User: Which surface of bacterial acyl carrier protein does this nanobody cover?

Target sequence: MSVNLETVARQKLAAVLTSPVEIGLLDADANMRDAYGLTSLNKILFITSLCQEAGINLTGLTEGDLAHMNTLGDVIRILAPLVDAPAVNHLQGA

Starting nanobody: EVQLVESGGGVVQPGGSLRLSCAASGFTSGPLAMYWYRQAAGIERELIASIGRGGGTSYVDSVKGRFTISRDNSENTMYLQMNSLRAEDTGLYYCAAIGFDPSRRLAEYWGQGTLVTVSS

The two are predicted to dock like this:
Amino acid sequence: MSVNLETVARQKLAAVLTSPVEIGLLDADANMRDAYGLTSLNKILFITSLCQEAGINLTGLTEGDLAHMNTLGDVIRILAPLVDAPAVNHLQGA
Amino acid sequence: EVQLVESGGGVVQPGGSLRLSCAASGFTSGPLAMYWYRQAAGIERELIASIGRGGGTSYVDSVKGRFTISRDNSENTMYLQMNSLRAEDTGLYYCAAIGFDPSRRLAEYWGQGTLVTVSS
């Protein structure tokens, strides 16, 4: 495993917060908006930069996926299956 | 097809102003967020300003109070008003956007860049 998703996620979340936060002190179960003031804009920046660093194809994410990313734990849980997944194809039949 | 087209770059004196534009086309409901990046020679590309679909903005400290980002959702066009320009603002300015394409897949798009030169 060449990428630790949690470590990168902590780094990317800290990078978009308006106040400095030690990455080890980020609470993975806390609501990021309530605990850290994560705005909707900065959430988009956070997720896209995380996917780029982790090699996750953004096309695997839907609007519902973004809406369910309320904690750092949610982000890791939703993205983890996509880290090694091939591009999504809708194969029908056969 | 999603496309981003920047314009408005040029040569300006220190203390002067420029207004950059970025026209976005091809997004289903318009971009979720749009960004301005800049890249000076020999330096990594730097995010300098962001704007969300709802109008929320963010700036890096070095441009706060001098640059203003805005967007016109009816034309899917973003602007960067740059005032009180300094020599260190010289660089290639890129527009970027993220949103859902017509297939409802999330994607990030980049323009080709527009050059800003601040020199006496």

Model: It covers a largely helical patch, including target Leu41, Ile44, Leu45 and Thr48 and the stretch from Leu58 to Leu66. The binder's CDR1 and CDR2 meet target Leu45 and Leu41, respectively, and CDR3 covers the rest. Numbering is sequential along each chain, with no antibody scheme. All structures and binding outcomes here are computed predictions, not measurements.

User: With the starting nanobody as the reference, what do Thr57Val and Ile98Arg do?

Model: The mutant ranks worse. Binder Thr57 in CDR2 only grazes target Leu41, while Ile98 in CDR3 rests against target Ile44 and Thr48. The mutant has no reliable placement on the target. A long, charged arginine may suit that largely nonpolar spot poorly, but the two mutations cannot be separated.

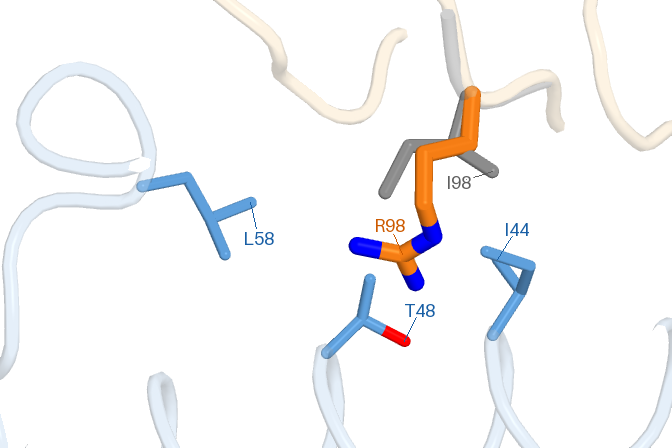
Ile98Arg overlaid on the reference pose near target Ile44, Thr48 and Leu58, with the old side chain gray, the new one orange and target residues blue. Dashes in these pictures mark polar contacts in a single prediction; a bond that most other predictions lack is treated as absent in the text.

User: What about Phe100Tyr, Arg105Asp and Leu106Met in CDR3?

Model: This mutant is predicted to bind more weakly. In the reference, binder Phe100 lies against target Thr62, Glu63 and Leu66, binder Arg105 hydrogen-bonds to the backbone of target Thr59, and binder Leu106 nestles among target Leu58, Leu61 and Leu66. Reversing a charge while altering the nearby packing plausibly unsettles the loop, though no dependable pose shows how.

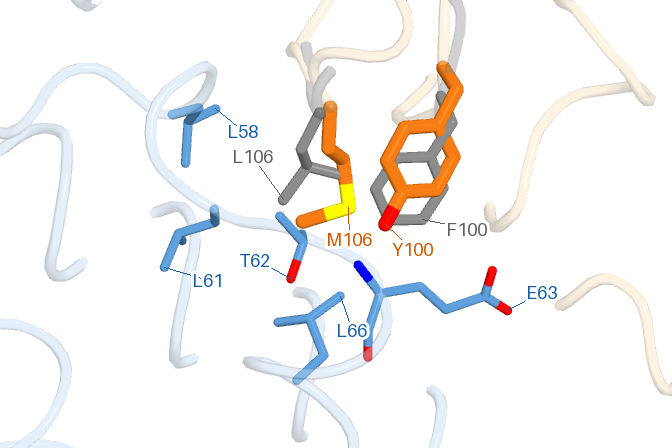
Phe100Tyr and Leu106Met overlaid on the reference pose, with target Leu58, Leu61, Thr62, Glu63 and Leu66.

User: And Ser58Asp in CDR2?

Model: It ranks better and becomes the reference. The serine brushes target Leu41, and the aspartate brushes both Leu41 and Asn42. A carboxylate may suit the polar asparagine, but such light contacts do not really explain the gain.

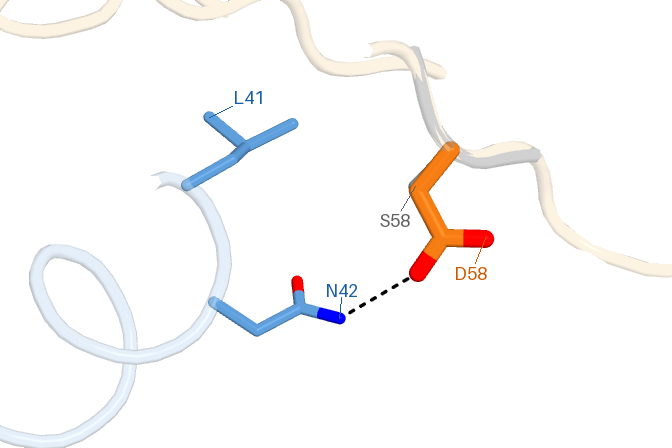
Ser58Asp beside target Leu41 and Asn42.

User: How does Glu108Tyr fare?

Model: The modelled interaction gets weaker. Binder Glu108 in CDR3 hydrogen-bonds to target Gln52, whereas the tyrosine mutant cannot be placed with confidence. A bulky, rigid ring probably substitutes poorly for that flexible polar side chain.

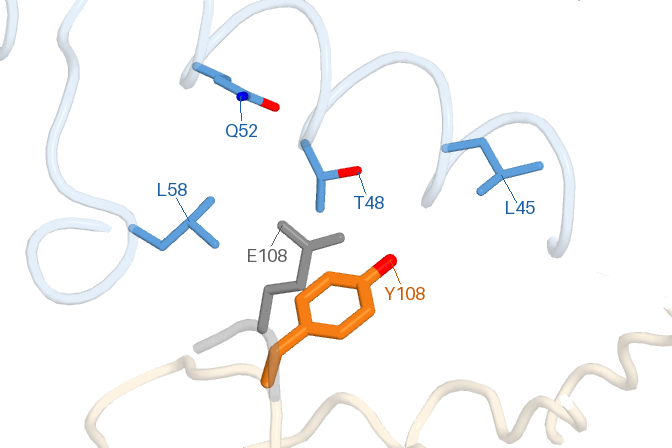
Glu108Tyr with target Leu45, Thr48, Gln52 and Leu58.

User: What happens with Thr57Tyr and Phe100Tyr?

Model: The mutant ranks about the same, so the reference stays. Binder position 57 still only skims target Leu41. Tyr100 keeps the contact with target Glu63 and hydrogen-bonds to its backbone, but gives up phenylalanine's packing against Thr62 and Leu66. The gain and loss may offset each other.

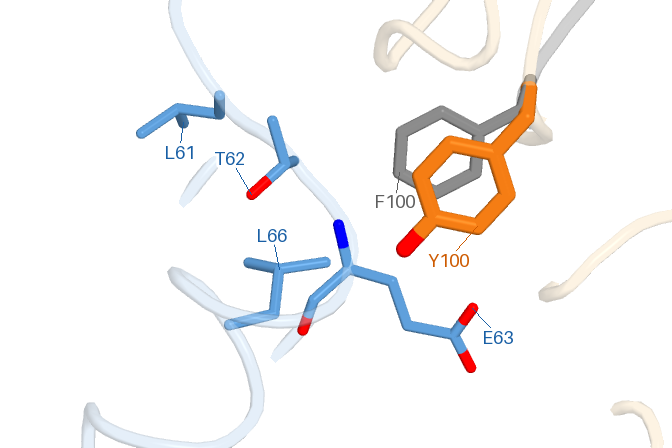
Phe100Tyr with target Leu61, Thr62, Glu63 and Leu66.

User: What does Glu108Gln do?

Model: Predicted binding is essentially unchanged, and the reference keeps glutamate. Both side chains hydrogen-bond to target Gln52, suggesting that this contact does not need a negative charge.

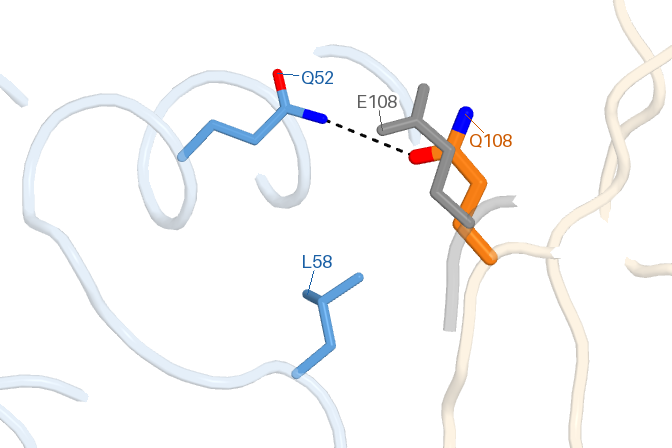
Glu108Gln beside target Gln52 and Leu58.

User: And Gly52Ser, Ile98Val and Glu108Gln together?

Model: This mutant is predicted to bind more tightly, and all three mutations enter the reference. In CDR2, binder Ser52 presses against target Leu41, which glycine hardly reaches. Val98 keeps isoleucine's contacts with target Ile44 and Thr48, while Gln108 loses the bond to target Gln52 and only grazes Thr48 and Leu58. Binder Arg105 and the backbone of Leu106 gain hydrogen bonds to the target backbone at Thr59 and Leu61, respectively. The smaller valine may let CDR3 settle better, but this comparison cannot assign credit.

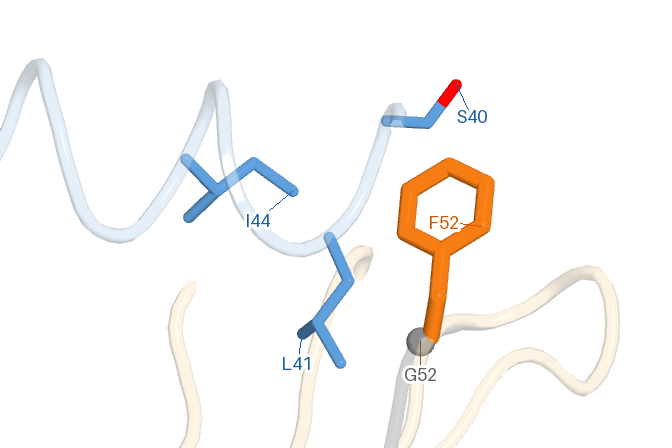
Gly52Phe near target Ser40, Leu41 and Ile44.

User: How does Gly52Phe alone compare with the preceding reference, which carries only Ser58Asp?

Model: It ranks lower and is not carried forward. Binder Gly52 lies just within reach of target Leu41, and phenylalanine there leaves no trustworthy pose. The ring may be too large for the gap, despite the hydrophobic neighbour. The reference remains the design with Gly52Ser, Ser58Asp, Ile98Val and Glu108Gln.

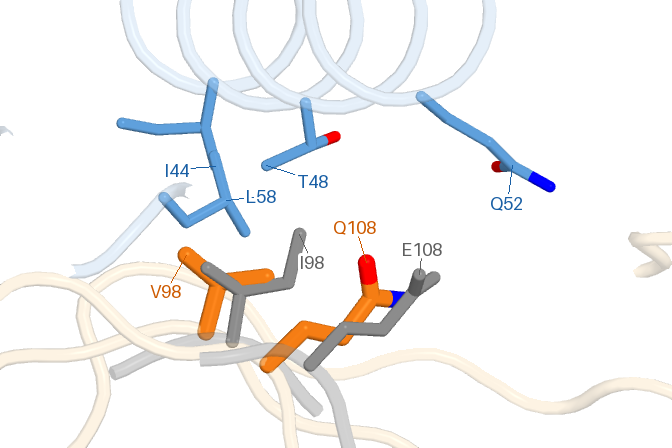
Ile98Val and Glu108Gln with target Ile44, Thr48, Gln52 and Leu58.

User: What about Phe100Leu with Arg104Tyr?

Model: The mutant ranks far worse. In the reference's CDR3, Phe100 covers target Thr62, Glu63 and Leu66, while Arg104 only brushes target Leu61, Thr62 and Glu63. The mutant's placement is uncertain. Losing the broad aromatic face is a plausible cause, though the new tyrosine could also interfere.

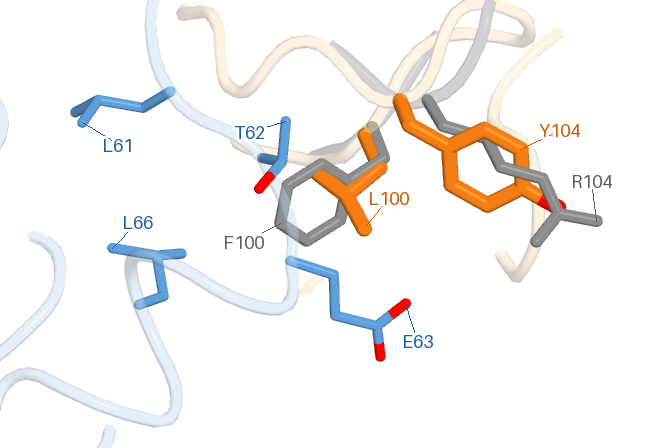
Phe100Leu and Arg104Tyr overlaid on the reference pose, with target Leu61, Thr62, Glu63 and Leu66.

User: What does Val98Ile do on its own?

Model: The modelled interaction gets much weaker. Binder Val98 sits against target Ile44 and Thr48, and restoring isoleucine leaves no reliable pose. Isoleucine makes those same contacts in the starting design, so it can fit, but in this background its extra carbon seems to be too much.

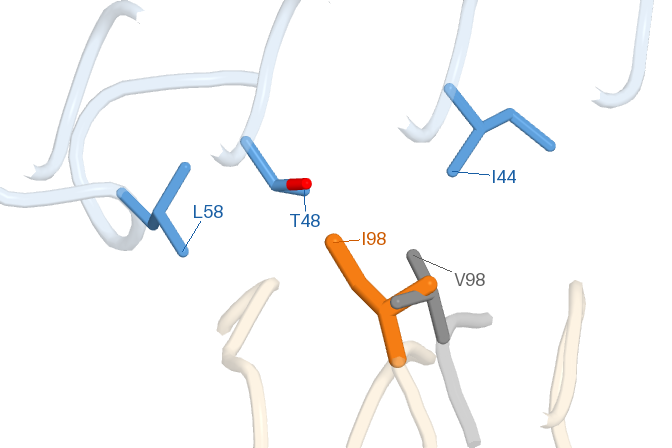
Val98Ile near target Ile44, Thr48 and Leu58.

User: And Ser52Gly with Gly56Glu in CDR2?

Model: The pair ranks higher and joins the reference. Binder position 52 returns to a glancing contact with target Leu41, while position 56 goes from skimming that leucine to lying against it and hydrogen-bonding to its backbone. The backbone bond between binder Leu106 and target Leu61 is lost. Glutamate may outweigh these losses because its carbon chain can meet the leucine while its carboxylate accepts a hydrogen bond.

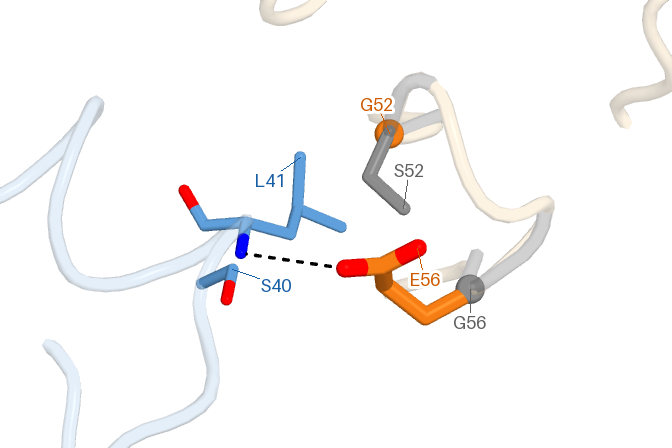
Gly56Glu and Ser52Gly beside target Ser40 and Leu41.

User: How do Val98Gln and Phe100Thr fare?

Model: The mutant is predicted to bind far more weakly. The valine against target Ile44 and Thr48 and the phenylalanine against target Thr62, Glu63 and Leu66 both give way to polar residues, and no convincing pose remains. Lost hydrophobic packing is a likely reason, with each mutation's share unknown.

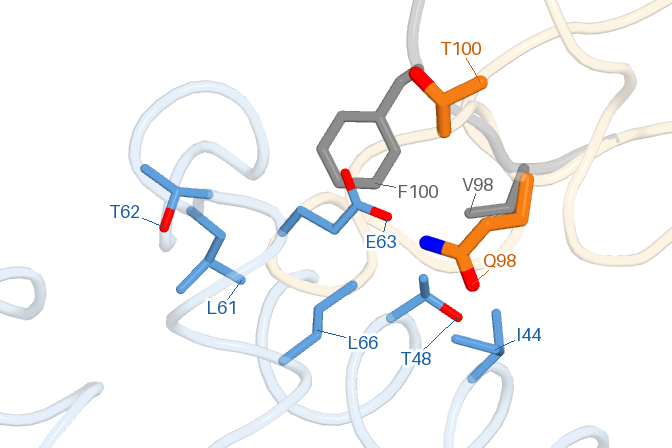
Phe100Thr and Val98Gln overlaid on the reference pose, with target Ile44, Thr48, Thr62, Glu63 and Leu66.

User: What about Val98Ile with Ala107Tyr?

Model: It ranks much lower. Binder Ile98 touches target Ile44 and Thr48 as valine does. Also in CDR3, Ala107 grazes target Leu58, whereas Tyr107 leans on target Thr59. These contacts do not explain the drop, although it agrees with the result for Val98Ile alone.

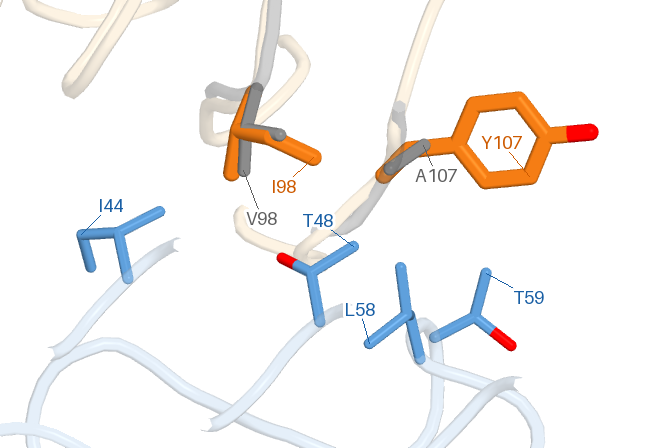
Val98Ile and Ala107Tyr with target Ile44, Thr48, Leu58 and Thr59.

User: What happens with Pro31Ile, Gly52Leu and Phe100Leu?

Model: The modelled interaction weakens greatly. Binder position 31 in CDR1 has no consistent target contact before or after. Leu52 meets target Leu41 more fully than glycine does, but Leu100 holds none of phenylalanine's contacts, and binder Leu32 loses target Ile44. The loss at position 100 again suggests a role for the ring, without isolating it.

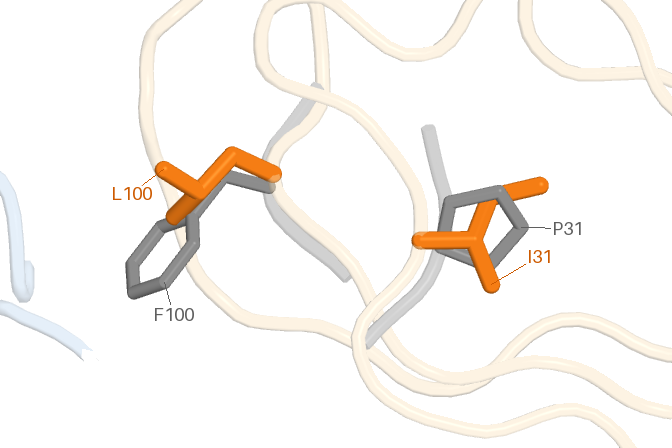
Phe100Leu and Pro31Ile, with the reference binder overlaid on the new pose and no target residue close enough to draw.

User: And Glu56Val?

Model: This mutant is predicted to bind much more weakly. Valine only brushes target Leu41, and its side chain cannot make glutamate's hydrogen bond. Binder framework residue Leu47 also loses target Leu45, and the backbone bond between binder Leu106 and target Thr59 disappears. Glu56 therefore appears to steady the interface well beyond its own contact.

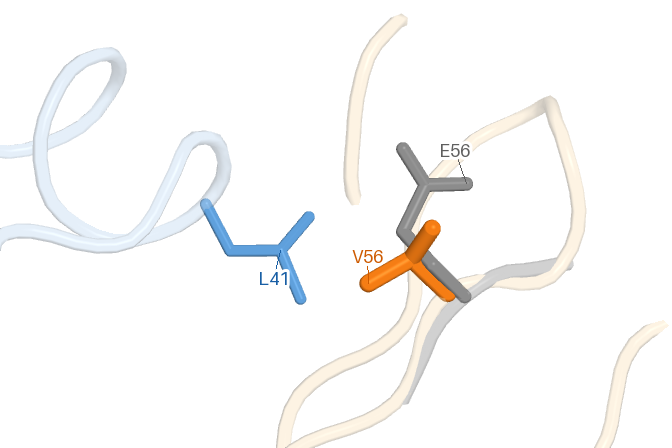
Glu56Val beside target Leu41, with the reference binder overlaid on the new pose.

User: What do Glu56Ala and Leu106Lys do?

Model: The mutant ranks far worse. Binder Ala56 merely skims target Leu41. Lys106 has no stable contact, giving up target Leu58, Leu61 and Leu66 and the backbone bond to Thr59. The binder shifts, so its Ala33 loses target Ile44 and its Phe100 loses target Thr62 and Glu63. Binder Tyr35 now hydrogen-bonds to the backbone of target Leu41, Ser50 bonds to target Asn42, and Asp58 meets target Thr39, evidently without compensating. A charge probably suits the leucine cluster poorly, but removing Glu56 may also account for much of the drop.

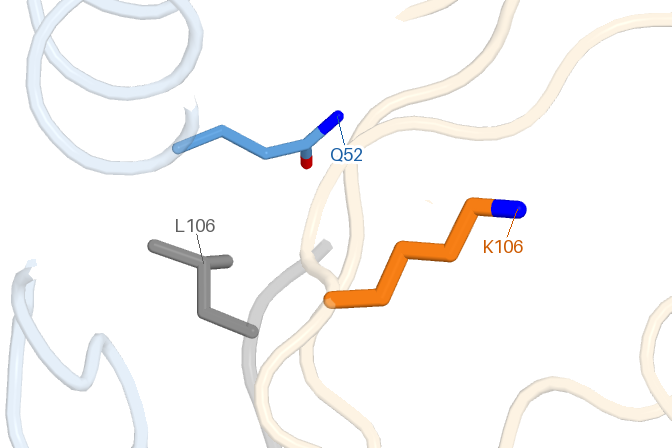
Leu106Lys with target Gln52, showing the reference binder overlaid on the new pose.

User: Which design ranks highest overall?

Model: It is the one carrying Gly56Glu, Ser58Asp, Ile98Val and Glu108Gln. It ranks far better than the start, and its interface is predicted with moderate confidence.

Final sequence: EVQLVESGGGVVQPGGSLRLSCAASGFTSGPLAMYWYRQAAGIERELIASIGRGGETDYVDSVKGRFTISRDNSENTMYLQMNSLRAEDTGLYYCAAVGFDPSRRLAQYWGQGTLVTVSS

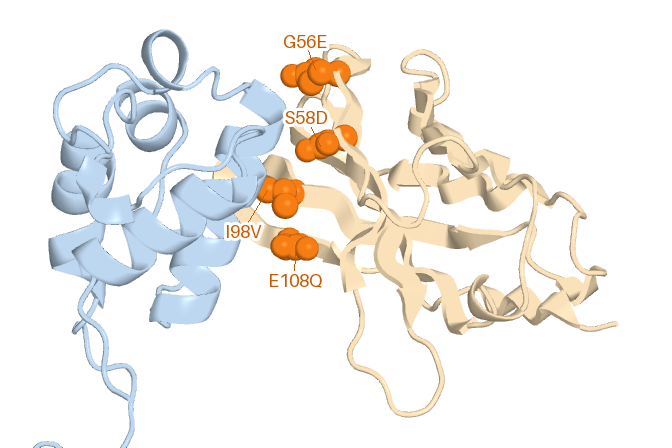
The whole final complex, with the target pale blue, the binder pale orange and the side chains that differ from the start as orange spheres.

User: What does this target want from a binder?

Model: The predictions favor closely fitted hydrophobic contacts from CDR3: a compact Val98 against target Ile44 and Thr48, an aromatic ring at position 100 beside target Glu63, and Leu106 among target Leu58, Leu61 and Leu66. Binder Leu32, Ala33, Tyr35 and Leu47 add cover over target Ile44 and Leu45. In CDR2, they favor Glu56, which both touches target Leu41 and bonds to its backbone, along with Asp58 and a small residue at position 52. Binder position 108 accepts glutamate or glutamine.

They disfavor large rings at binder positions 52 and 108, anything bigger than valine at 98, and short nonpolar replacements for Glu56. Removing the ring at 100 or putting a charge at 106 also looks unfavorable, though that evidence comes only from combined mutations.